Substitutions in a minibinder against a phospholipase D-like protein

The target was a phospholipase D-like domain-containing protein from the Terrabacteria group.

Target sequence: MAKQSTQLQPSGQAMIYNFLLNEILASQLEGSYEFWIVSPWVTNLRLKKPYYVSFGEIVETKQEALHLFDILHQMAANGGKVYITVGSDKEYHPLLRQLSNKSDRIQVRVLSKLHTKAYVGRYGAINGSLNLTDGGVNQNFELFTYNHDERSIAELRNICVQHFEQGLLLS

Starting binder sequence: MDEEEILAASKRLMIKILEKKVEKLKEEGNEEIAEQFEEFIEKLRKSKGEDKVEIYAEISKELKKFKRRLK

Co-folded model of the target and the binder:
């Protein structure tokens, strides 16, 4: 089985949790690790429920709550590189600027007229309507695919690379 | 797909990833850590639901130790 799909609101958080959990471990398994995010909006999404304690061993944080940016920082700390392409809506830009300022391994670029939503790691990729926001993960009706096959992952990664290359450095 | 199916599918993916890593570690002569990872794979196979997260944490800890030895 090379591909999974999900369509419903309640499973979005679980899908994101399991994707990120596998990929943060992948950032430790691989000698060269890259994580790609393309989305019009990216927030410091709070990850809900019972994974906090076990994630605390994987993600070095002193907080009881775990957020997306904690995971991205840990990927970078593990030697990975994180590439983020976002849209021109400035609501979340200050938060993303803070993220990239803390690590040379995390880069954020802005691309106008961005409609693509893709999140690509080494062993998985998610694409579809899902934004990395509370609305996208918890509140909105969304359709997205979690891809496990190497061909789909590579194709999505190439799309993310192309978007990032066309983007302008967030300043 | 419901939460239990998502958890199970992602666990099966991680098991396959670790199996490939074990093969590579054995090819490189790193048999002791390969055996440790085989034990983790067995723990994952026997685990249910969210219990896998604790096993992932154990794997992460051993990976950090192994990387320090390689440097």
């Amino acid at each position: 089985m090379a591909k999974q799909s999900t369509q419903l609101q309640p499973s979005g958080q679980a899908m994101i949790y399991n994707f990120l959990l596998n990929e943060i471990l992948a950032s430790q398994l691989e000698g060269s690790y890259e994580f790609w995010i393309v989305s019009p909006w990216v927030t410091n999404l709070r990850l809900k429920k019972p994974y906090y304690v076990s994630f605390g061993e994987i993600v070095e944080t002193k907080q009881e709550a775990l957020h997306l940016f904690d995971i991205l920082h840990q990927m970078a700390a593990n030697g990975g590189k994180v590439y983020i392409t976002v849209g021109s809506d400035k609501e979340y830009h200050p938060l993303l600027r803070q993220l990239s300022n803390k690590s040379d391994r995390i880069q954020v670029r802005v691309l106008s007229k961005l409609h693509t939503k893709a999140y690509v790691g080494r062993y998985g990729a998610i694409n579809g309507s899902l934004n990395l926001t509370d609305g996208g993960v918890n509140q909105n009706f969304e359709l997205f695919t979690y891809n496990h096959d190497e061909r789909s992952i590579a194709e999505l990664r190439n799309i993310c690379v192309q978007h990032f290359e066309q983007g302008l450095l967030l300043s | 797909m419901d939460e239990e199916e998502i958890l199970a599918a992602s666990k099966r993916l991680m098991i396959k990833i670790l199996e490939k890593k074990v093969e590579k570690l054995k090819e490189e002569g790193n048999e002791e850590i390969a055996e440790q990872f085989e034990e983790f794979i067995e723990k994952l196979r026997k685990s249910k639901g969210e219990d896998k997260v604790e096993i992932y944490a154990e794997i992460s800890k051993e990976l950090k130790k192994f990387k320090r030895r390689l440097k």

All structures and outcomes here were computed, and none has been checked by experiment.

The first trial changed the binder's leucine 13 to glutamine and alanine 57 to phenylalanine. Leu13, in the first helix, had rested against the target's His148, and Ala57, in the third, against its Glu57 and Ile58. Predicted affinity fell sharply, so the starting design remained the baseline. Gln13 lay against the target's Tyr123 instead, and Phe57 kept only Glu57. A polar amide may be a poor substitute for leucine among aromatic rings, though the added bulk at 57 could also have hurt.

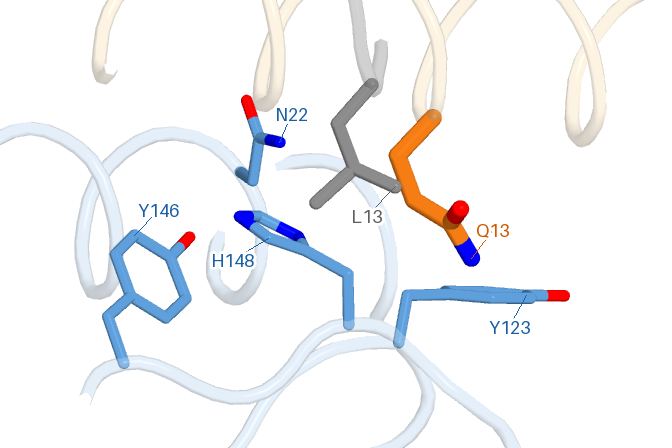
Leucine 13 to glutamine near the target's Tyr123, Tyr146 and His148, with the old side chain gray, the new one orange and target residues blue. Only one of the repeated predictions is pictured each time, with dashes for its possible hydrogen bonds; the description keeps to bonds found in a majority of the models.

Trial 2 took tyrosine 56 to threonine and isoleucine 59 to phenylalanine, both in the third helix. Both original residues had touched the target's Leu25, and Tyr56 also covered its Leu21 and hydrogen-bonded to its Asn22. The result was a large fall in predicted affinity. Thr56 still met both leucines and added the target's Ile58, but lost the hydrogen bond, while Phe59 stayed on Leu25. Threonine probably covers this hydrophobic patch less well than a ring.

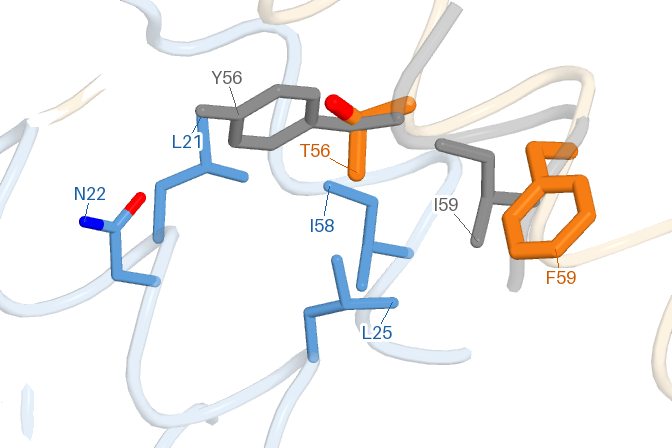
Tyrosine 56 to threonine and isoleucine 59 to phenylalanine, with the target's Leu21, Asn22, Leu25 and Ile58.

Next came lysine 21 to methionine with lysine 64 to aspartate. Lys21, in the first helix, had hydrogen-bonded to the backbone of the target's Leu29; Lys64, in the third, only grazed its Gln28, Glu57 and Ile58. Predicted affinity dropped steeply. Met21 spread over the target's Asn22, Ala26, Leu29 and Tyr123, and Asp64 hydrogen-bonded to Gln28, but some packing elsewhere disappeared. A negative charge near the target's Glu57 may have outweighed the new contacts.

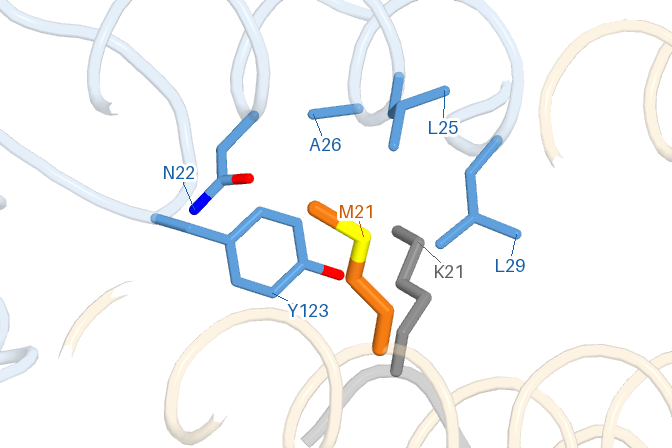
Lysine 21 to methionine among the target's Asn22, Ala26, Leu29 and Tyr123, with the old binder laid onto the new pose.

Trial 4 combined tyrosine 56 to methionine with lysine 67 to tyrosine, removing the ring over the target's Leu21 and Leu25 and a third-helix amine that bonded to the backbone of its Gln28. Here too, predicted affinity fell a long way. Met56 kept both leucines without the bond to the target's Asn22, and Tyr67 hardly reached Gln28. A flexible chain may fill the patch less snugly than tyrosine, but the loss at 67 could not be separated out.

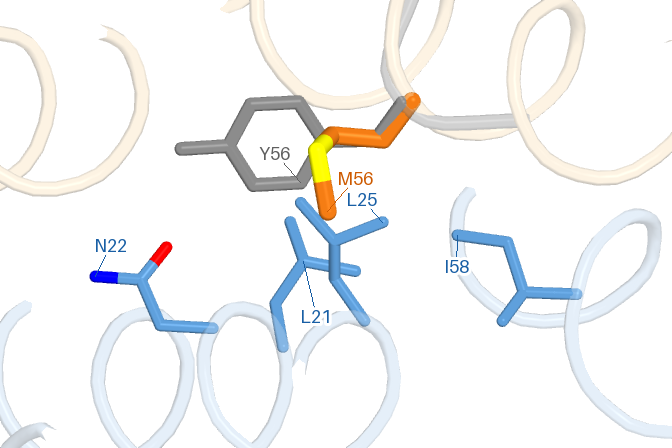
Tyrosine 56 to methionine beside the target's Leu21, Asn22, Leu25 and Ile58.

In trial 5, lysine 21 to arginine accompanied tyrosine 56 to aspartate. The old residues had engaged the target's Leu29 backbone and its Leu21, Asn22 and Leu25, respectively. Predicted affinity fell heavily. The binder could not be placed reliably, so there were no new contacts to read. Aspartate seems the likelier cause, since burying a carboxylate against leucines is costly.

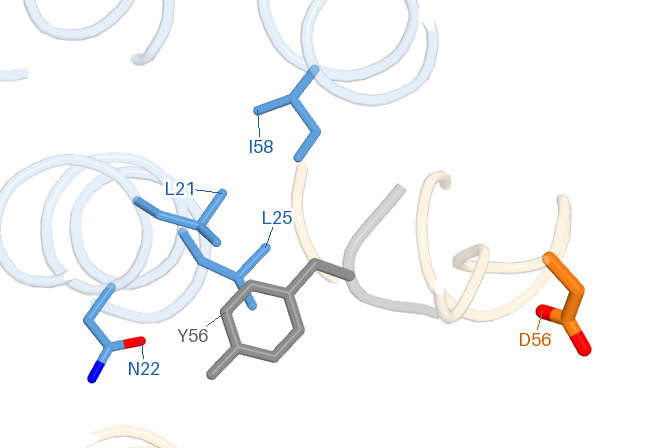
Tyrosine 56 to aspartate near the target's Leu21, Asn22 and Leu25, with the variant laid onto the earlier design's pose.

Trial 6 changed glutamate 54 to lysine and lysine 64 to alanine in the third helix. Glu54 had no consistent partner, and Lys64 only skimmed the target's Gln28, Glu57 and Ile58. Predicted affinity was much lower. Lys54 brushed the target's Ser54, Ala64 made no lasting contact, and the binder gained hydrogen bonds elsewhere. These contacts do not explain the fall, although losing a positive charge near the target's Glu57 would fit both substitutions at 64.

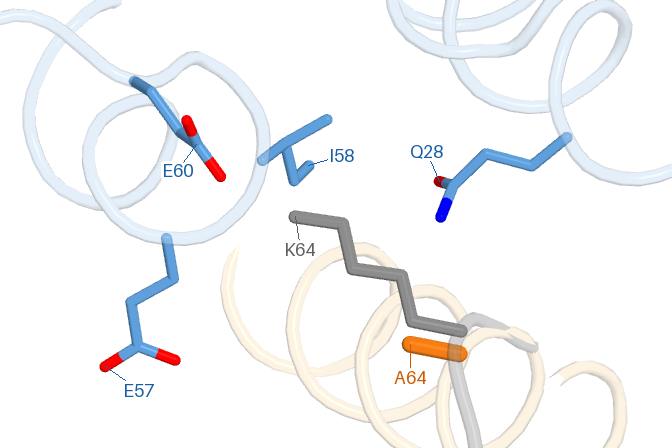
Lysine 64 to alanine, with the target's Gln28, Glu57, Ile58 and Glu60.

Glutamate 50 to methionine and lysine 52 to threonine followed, early in the third helix. Glu50 had leaned on and hydrogen-bonded to the target's Tyr51, and Lys52 had bonded to its Asn18. A large fall in predicted affinity resulted. Met50 still touched Tyr51, but both hydrogen bonds went, as did the one from the binder's Tyr56. Methionine cannot stand in for a carboxylate, and threonine was probably too short to reach Asn18.

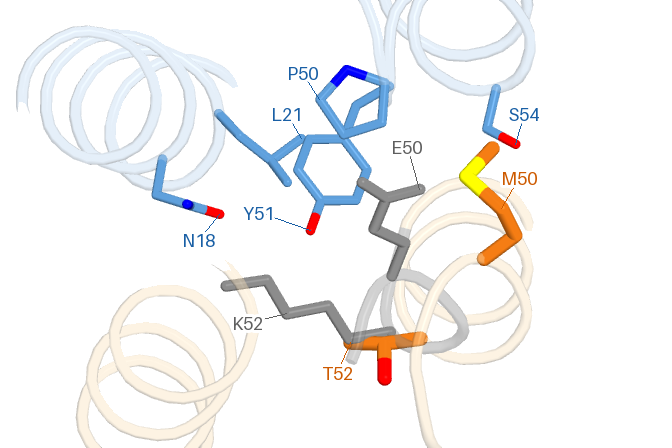
Glutamate 50 to methionine and lysine 52 to threonine, near the target's Asn18, Leu21 and Tyr51.

Trial 8 paired alanine 9 to leucine with valine 53 to tyrosine. Ala9, in the first helix, had scarcely met the target's His148; Val53, in the third, sat against its Tyr51 and Ser54. Predicted affinity rose, and this design became the baseline. Leu9 reached the target's Thr6, while Tyr53 hydrogen-bonded to its Asn18 and lay against its Leu21 and Ser54. The binder's Leu13 also picked up the target's Tyr146. Both larger side chains plausibly filled unused space, with tyrosine suiting a site that is partly greasy and partly polar.

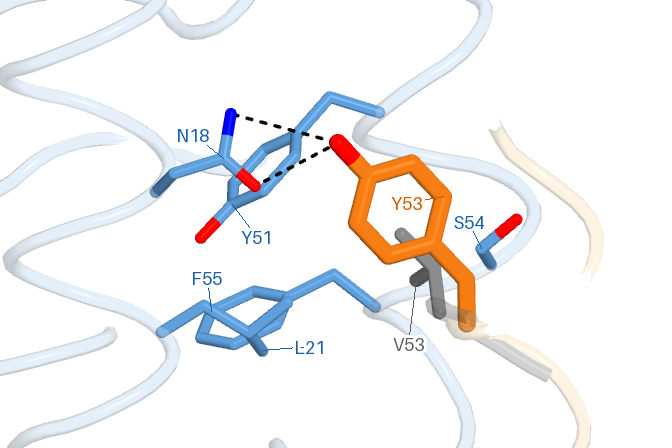
Valine 53 to tyrosine among the target's Asn18, Leu21, Tyr51 and Ser54.

Trial 9 made leucine 7 to phenylalanine and lysine 21 to glutamine in the first helix. Leu7 had been marginal to the target's Asn18, whereas Lys21 both lay along its Leu29 and bonded to that backbone. Predicted affinity fell. Phe7 settled against Asn18, and Gln21 stayed on Leu29 while bonding to the target's Glu30, but the binder's Leu18 lost touch with Leu29. Poorer coverage of that leucine may have mattered more than the new bond.

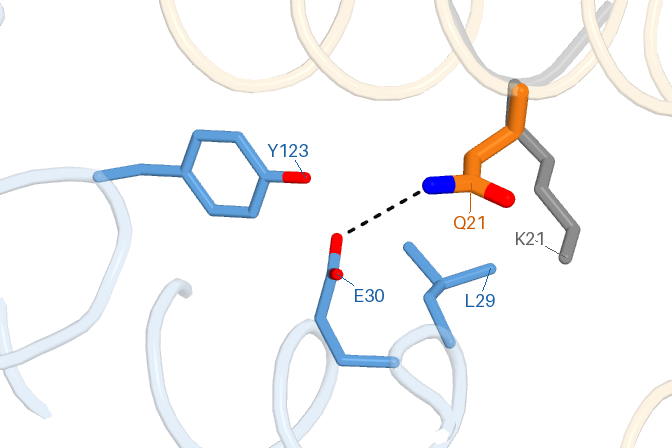
Lysine 21 to glutamine beside the target's Leu29, Glu30 and Tyr123.

Trial 10 changed leucine 13 to glutamine and leucine 18 to threonine. These first-helix leucines had covered the target's Tyr146 and His148, and its Leu29, respectively. The fall in predicted affinity was steep. Both replacements made only glancing contacts, and the binder's Met14 came away from the target's Asn22. Making two hydrophobic positions polar probably loosened this face of the helix.

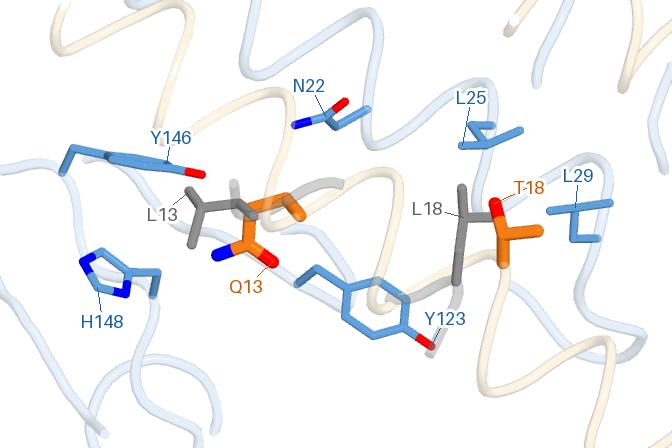
Leucine 13 to glutamine and leucine 18 to threonine, with the target's Leu25, Leu29, Tyr146 and His148.

Then came leucine 9 to lysine with glutamate 50 to leucine. Leu9 had rested on the target's Thr6, and Glu50 in this baseline only brushed its Pro50. Predicted affinity went down. Lys9 found no stable partner, Leu50 merely grazed the target's Tyr51, and the binder's Leu13 lost the target's Tyr146. The charged lysine may have preferred solvent, undoing packing gained in trial 8.

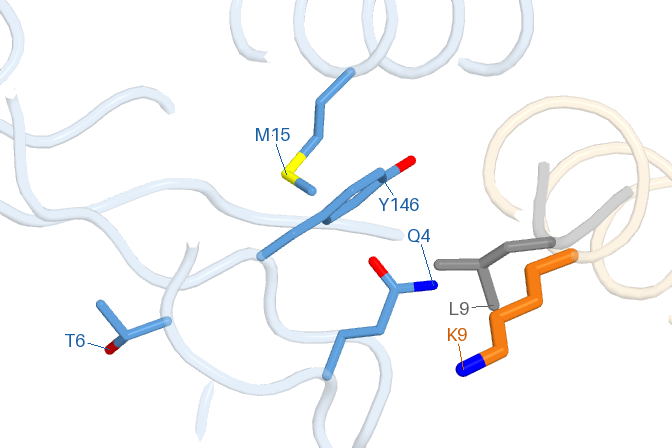
Leucine 9 to lysine near the target's Thr6, Met15 and Tyr146.

In trial 12 the substitutions were tyrosine 53 to threonine and lysine 67 to histidine. Tyr53 had engaged the target's Asn18, Leu21 and Ser54, while Lys67 now lay against its Gln28 and bonded to its Asn78 backbone. Predicted affinity declined. Thr53 touched and hydrogen-bonded to Ser54 alone, and His67 had no regular contact. Both replacements were probably too short to span the gaps.

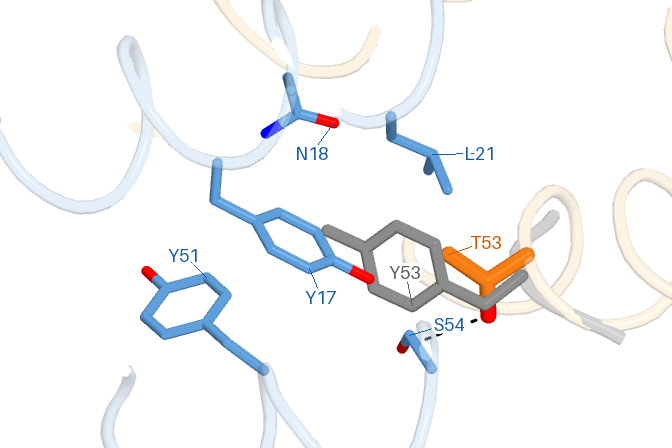
Tyrosine 53 to threonine, with the target's Asn18, Leu21, Tyr51 and Ser54.

Trial 13 combined leucine 7 to glutamine with leucine 13 to serine. Leu7 had been at the fringe of the target's Asn18, and Leu13 against its Tyr146 and His148. Predicted affinity fell far below the baseline. Gln7 remained peripheral, and Ser13 only skimmed the target's Asn22, Tyr123 and His148. Every polar replacement at 13 had accompanied a large fall, suggesting that this aromatic patch needs a hydrophobic partner.

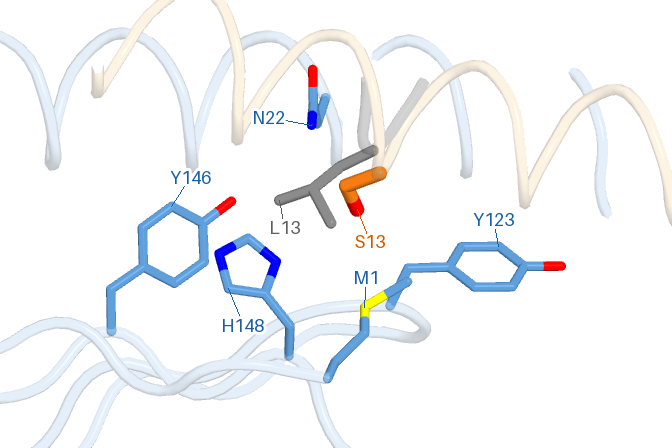
Leucine 13 to serine near the target's Asn22, Tyr123, Tyr146 and His148.

Trial 14 took lysine 52 to valine and serine 60 to tyrosine in the third helix. Lys52 had hydrogen-bonded to the target's Asn18; Ser60 had bonded to its Gln28 and touched its Ile58. Predicted affinity slipped below the baseline. Val52 lost contact, while Tyr60 bonded to the target's Leu21 backbone and met its Ile24, Leu25 and Ile58. The added packing apparently did not repay the lost polar links, which included a salt bridge from the binder's Lys20 to the target's Glu150.

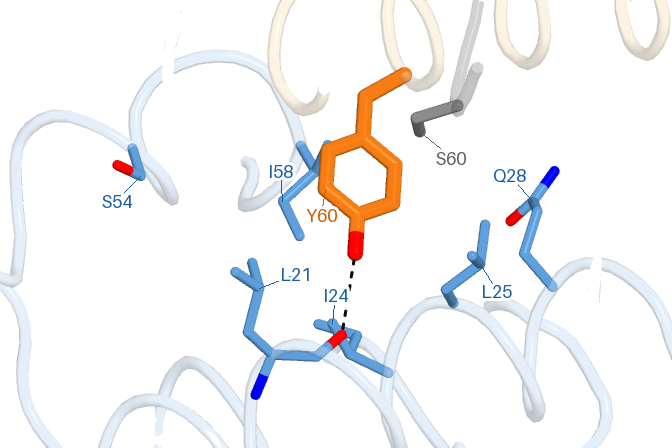
Serine 60 to tyrosine among the target's Leu21, Ile24, Leu25, Gln28 and Ile58.

Isoleucine 6 to leucine was then tried with tyrosine 53 to phenylalanine. Ile6, in the first helix, had sat on the target's Ala14 and Met15, and Tyr53 had bonded to its Asn18 while touching Leu21 and Ser54. There was a fall in predicted affinity. Leu6 added the target's Asn18 and Tyr146, and Phe53 nestled among its Tyr17, Leu21, Tyr51 and Phe55. Phenylalanine lacks the hydroxyl needed to bond to Asn18, which may have counted for more than the wider packing.

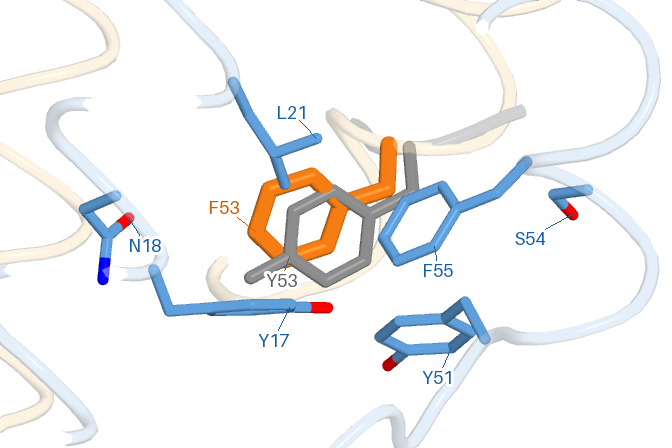
Tyrosine 53 to phenylalanine, with the target's Tyr17, Asn18, Leu21, Tyr51 and Phe55.

Trial 16 changed leucine 18 to tyrosine and lysine 21 to phenylalanine. Both old residues had touched the target's Leu29, the lysine also bonding to its backbone. Predicted affinity rose, and both substitutions joined the baseline. The two rings lay against Leu29, while hydrogen bonds were lost at position 21 and from the binder's Tyr56 to the target's Asn22, among others. Broader hydrophobic cover of Leu29 probably compensated, though neither ring was tested alone.

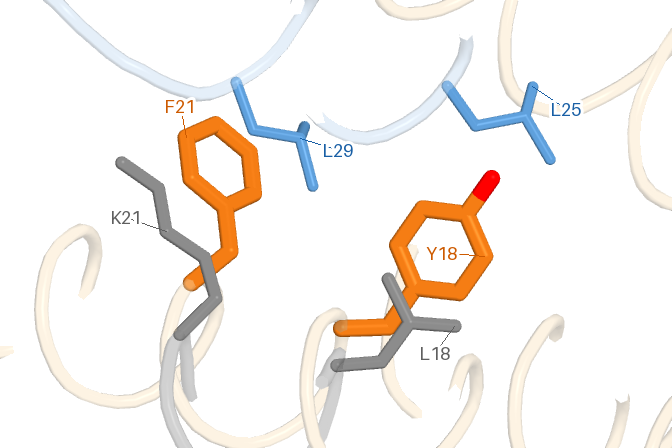
Leucine 18 to tyrosine and lysine 21 to phenylalanine beside the target's Leu25 and Leu29.

Trial 17 paired methionine 14 to asparagine with tyrosine 53 to phenylalanine. Met14, in the first helix, had lain across the target's Asn22 and Leu25; Tyr53 bonded to its Asn18 and now touched its Leu21, Tyr51 and Tyr52. Predicted affinity dropped sharply. The binder shifted, with Asn14 bonding to Asn18 and Asn22, and Phe53 moving onto the target's Pro50, Tyr51 and Val53. Losing both the cover over Leu25 and the hydroxyl may have unseated it.

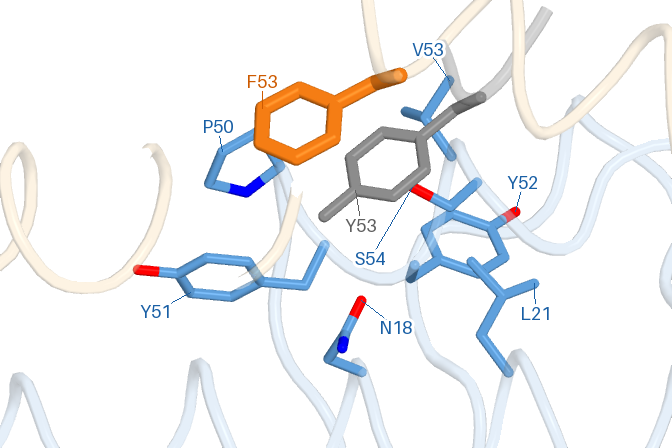
Tyrosine 53 to phenylalanine, with the target's Asn18, Pro50, Tyr51 and Val53.

Trial 18 made leucine 7 to isoleucine and lysine 61 to methionine. Leu7 had just grazed the target's Asn18, and Lys61, in the third helix, lay along its Glu57. Predicted affinity was essentially unchanged, and the baseline was kept. Each replacement made the same contact as before, suggesting that neither the branching at 7 nor the charge at 61 mattered much.

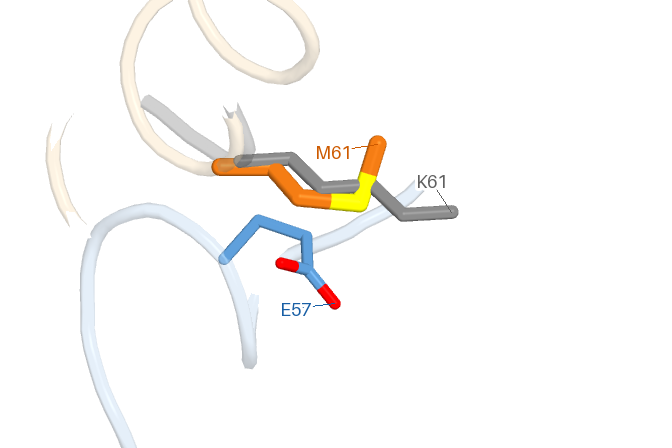
Lysine 61 to methionine beside the target's Glu57.

The best design was therefore that of trial 16, carrying alanine 9 to leucine, leucine 18 to tyrosine, lysine 21 to phenylalanine and valine 53 to tyrosine. Its modelled interface was confident, and its predicted affinity was far above that of the start.

Final binder sequence: MDEEEILALSKRLMIKIYEKFVEKLKEEGNEEIAEQFEEFIEKLRKSKGEDKYEIYAEISKELKKFKRRLK

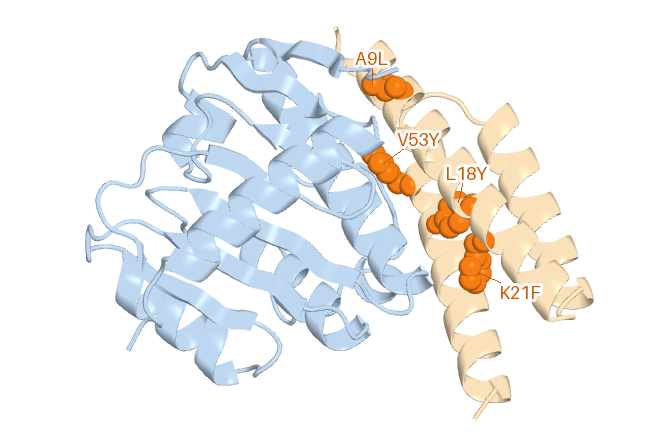
The final complex, with the target pale blue, the binder pale orange and side chains that differ from the start as orange spheres.

Substitutions always came in pairs, so preferences at single positions are inferences. The predictions favor a binder whose first and third helices cover the target's Leu21, Leu25 and Leu29, using Met14, Tyr56 and aromatic rings at 18 and 21. They also favor leucine at binder positions 9 and 13, toward the target's Thr6, Tyr146 and His148. The target's Asn18 appears to want hydrogen bonds, supplied by the binder's Ser10, Lys52 and Tyr53, the last needing both ring and hydroxyl. Near the target's Gln28 and Glu57, the predictions favor keeping Ser60, Lys64 and Lys67. They argue against polar residues at binder positions 13 and 14, smaller side chains at 52 and 56, and acids at 56 or 64.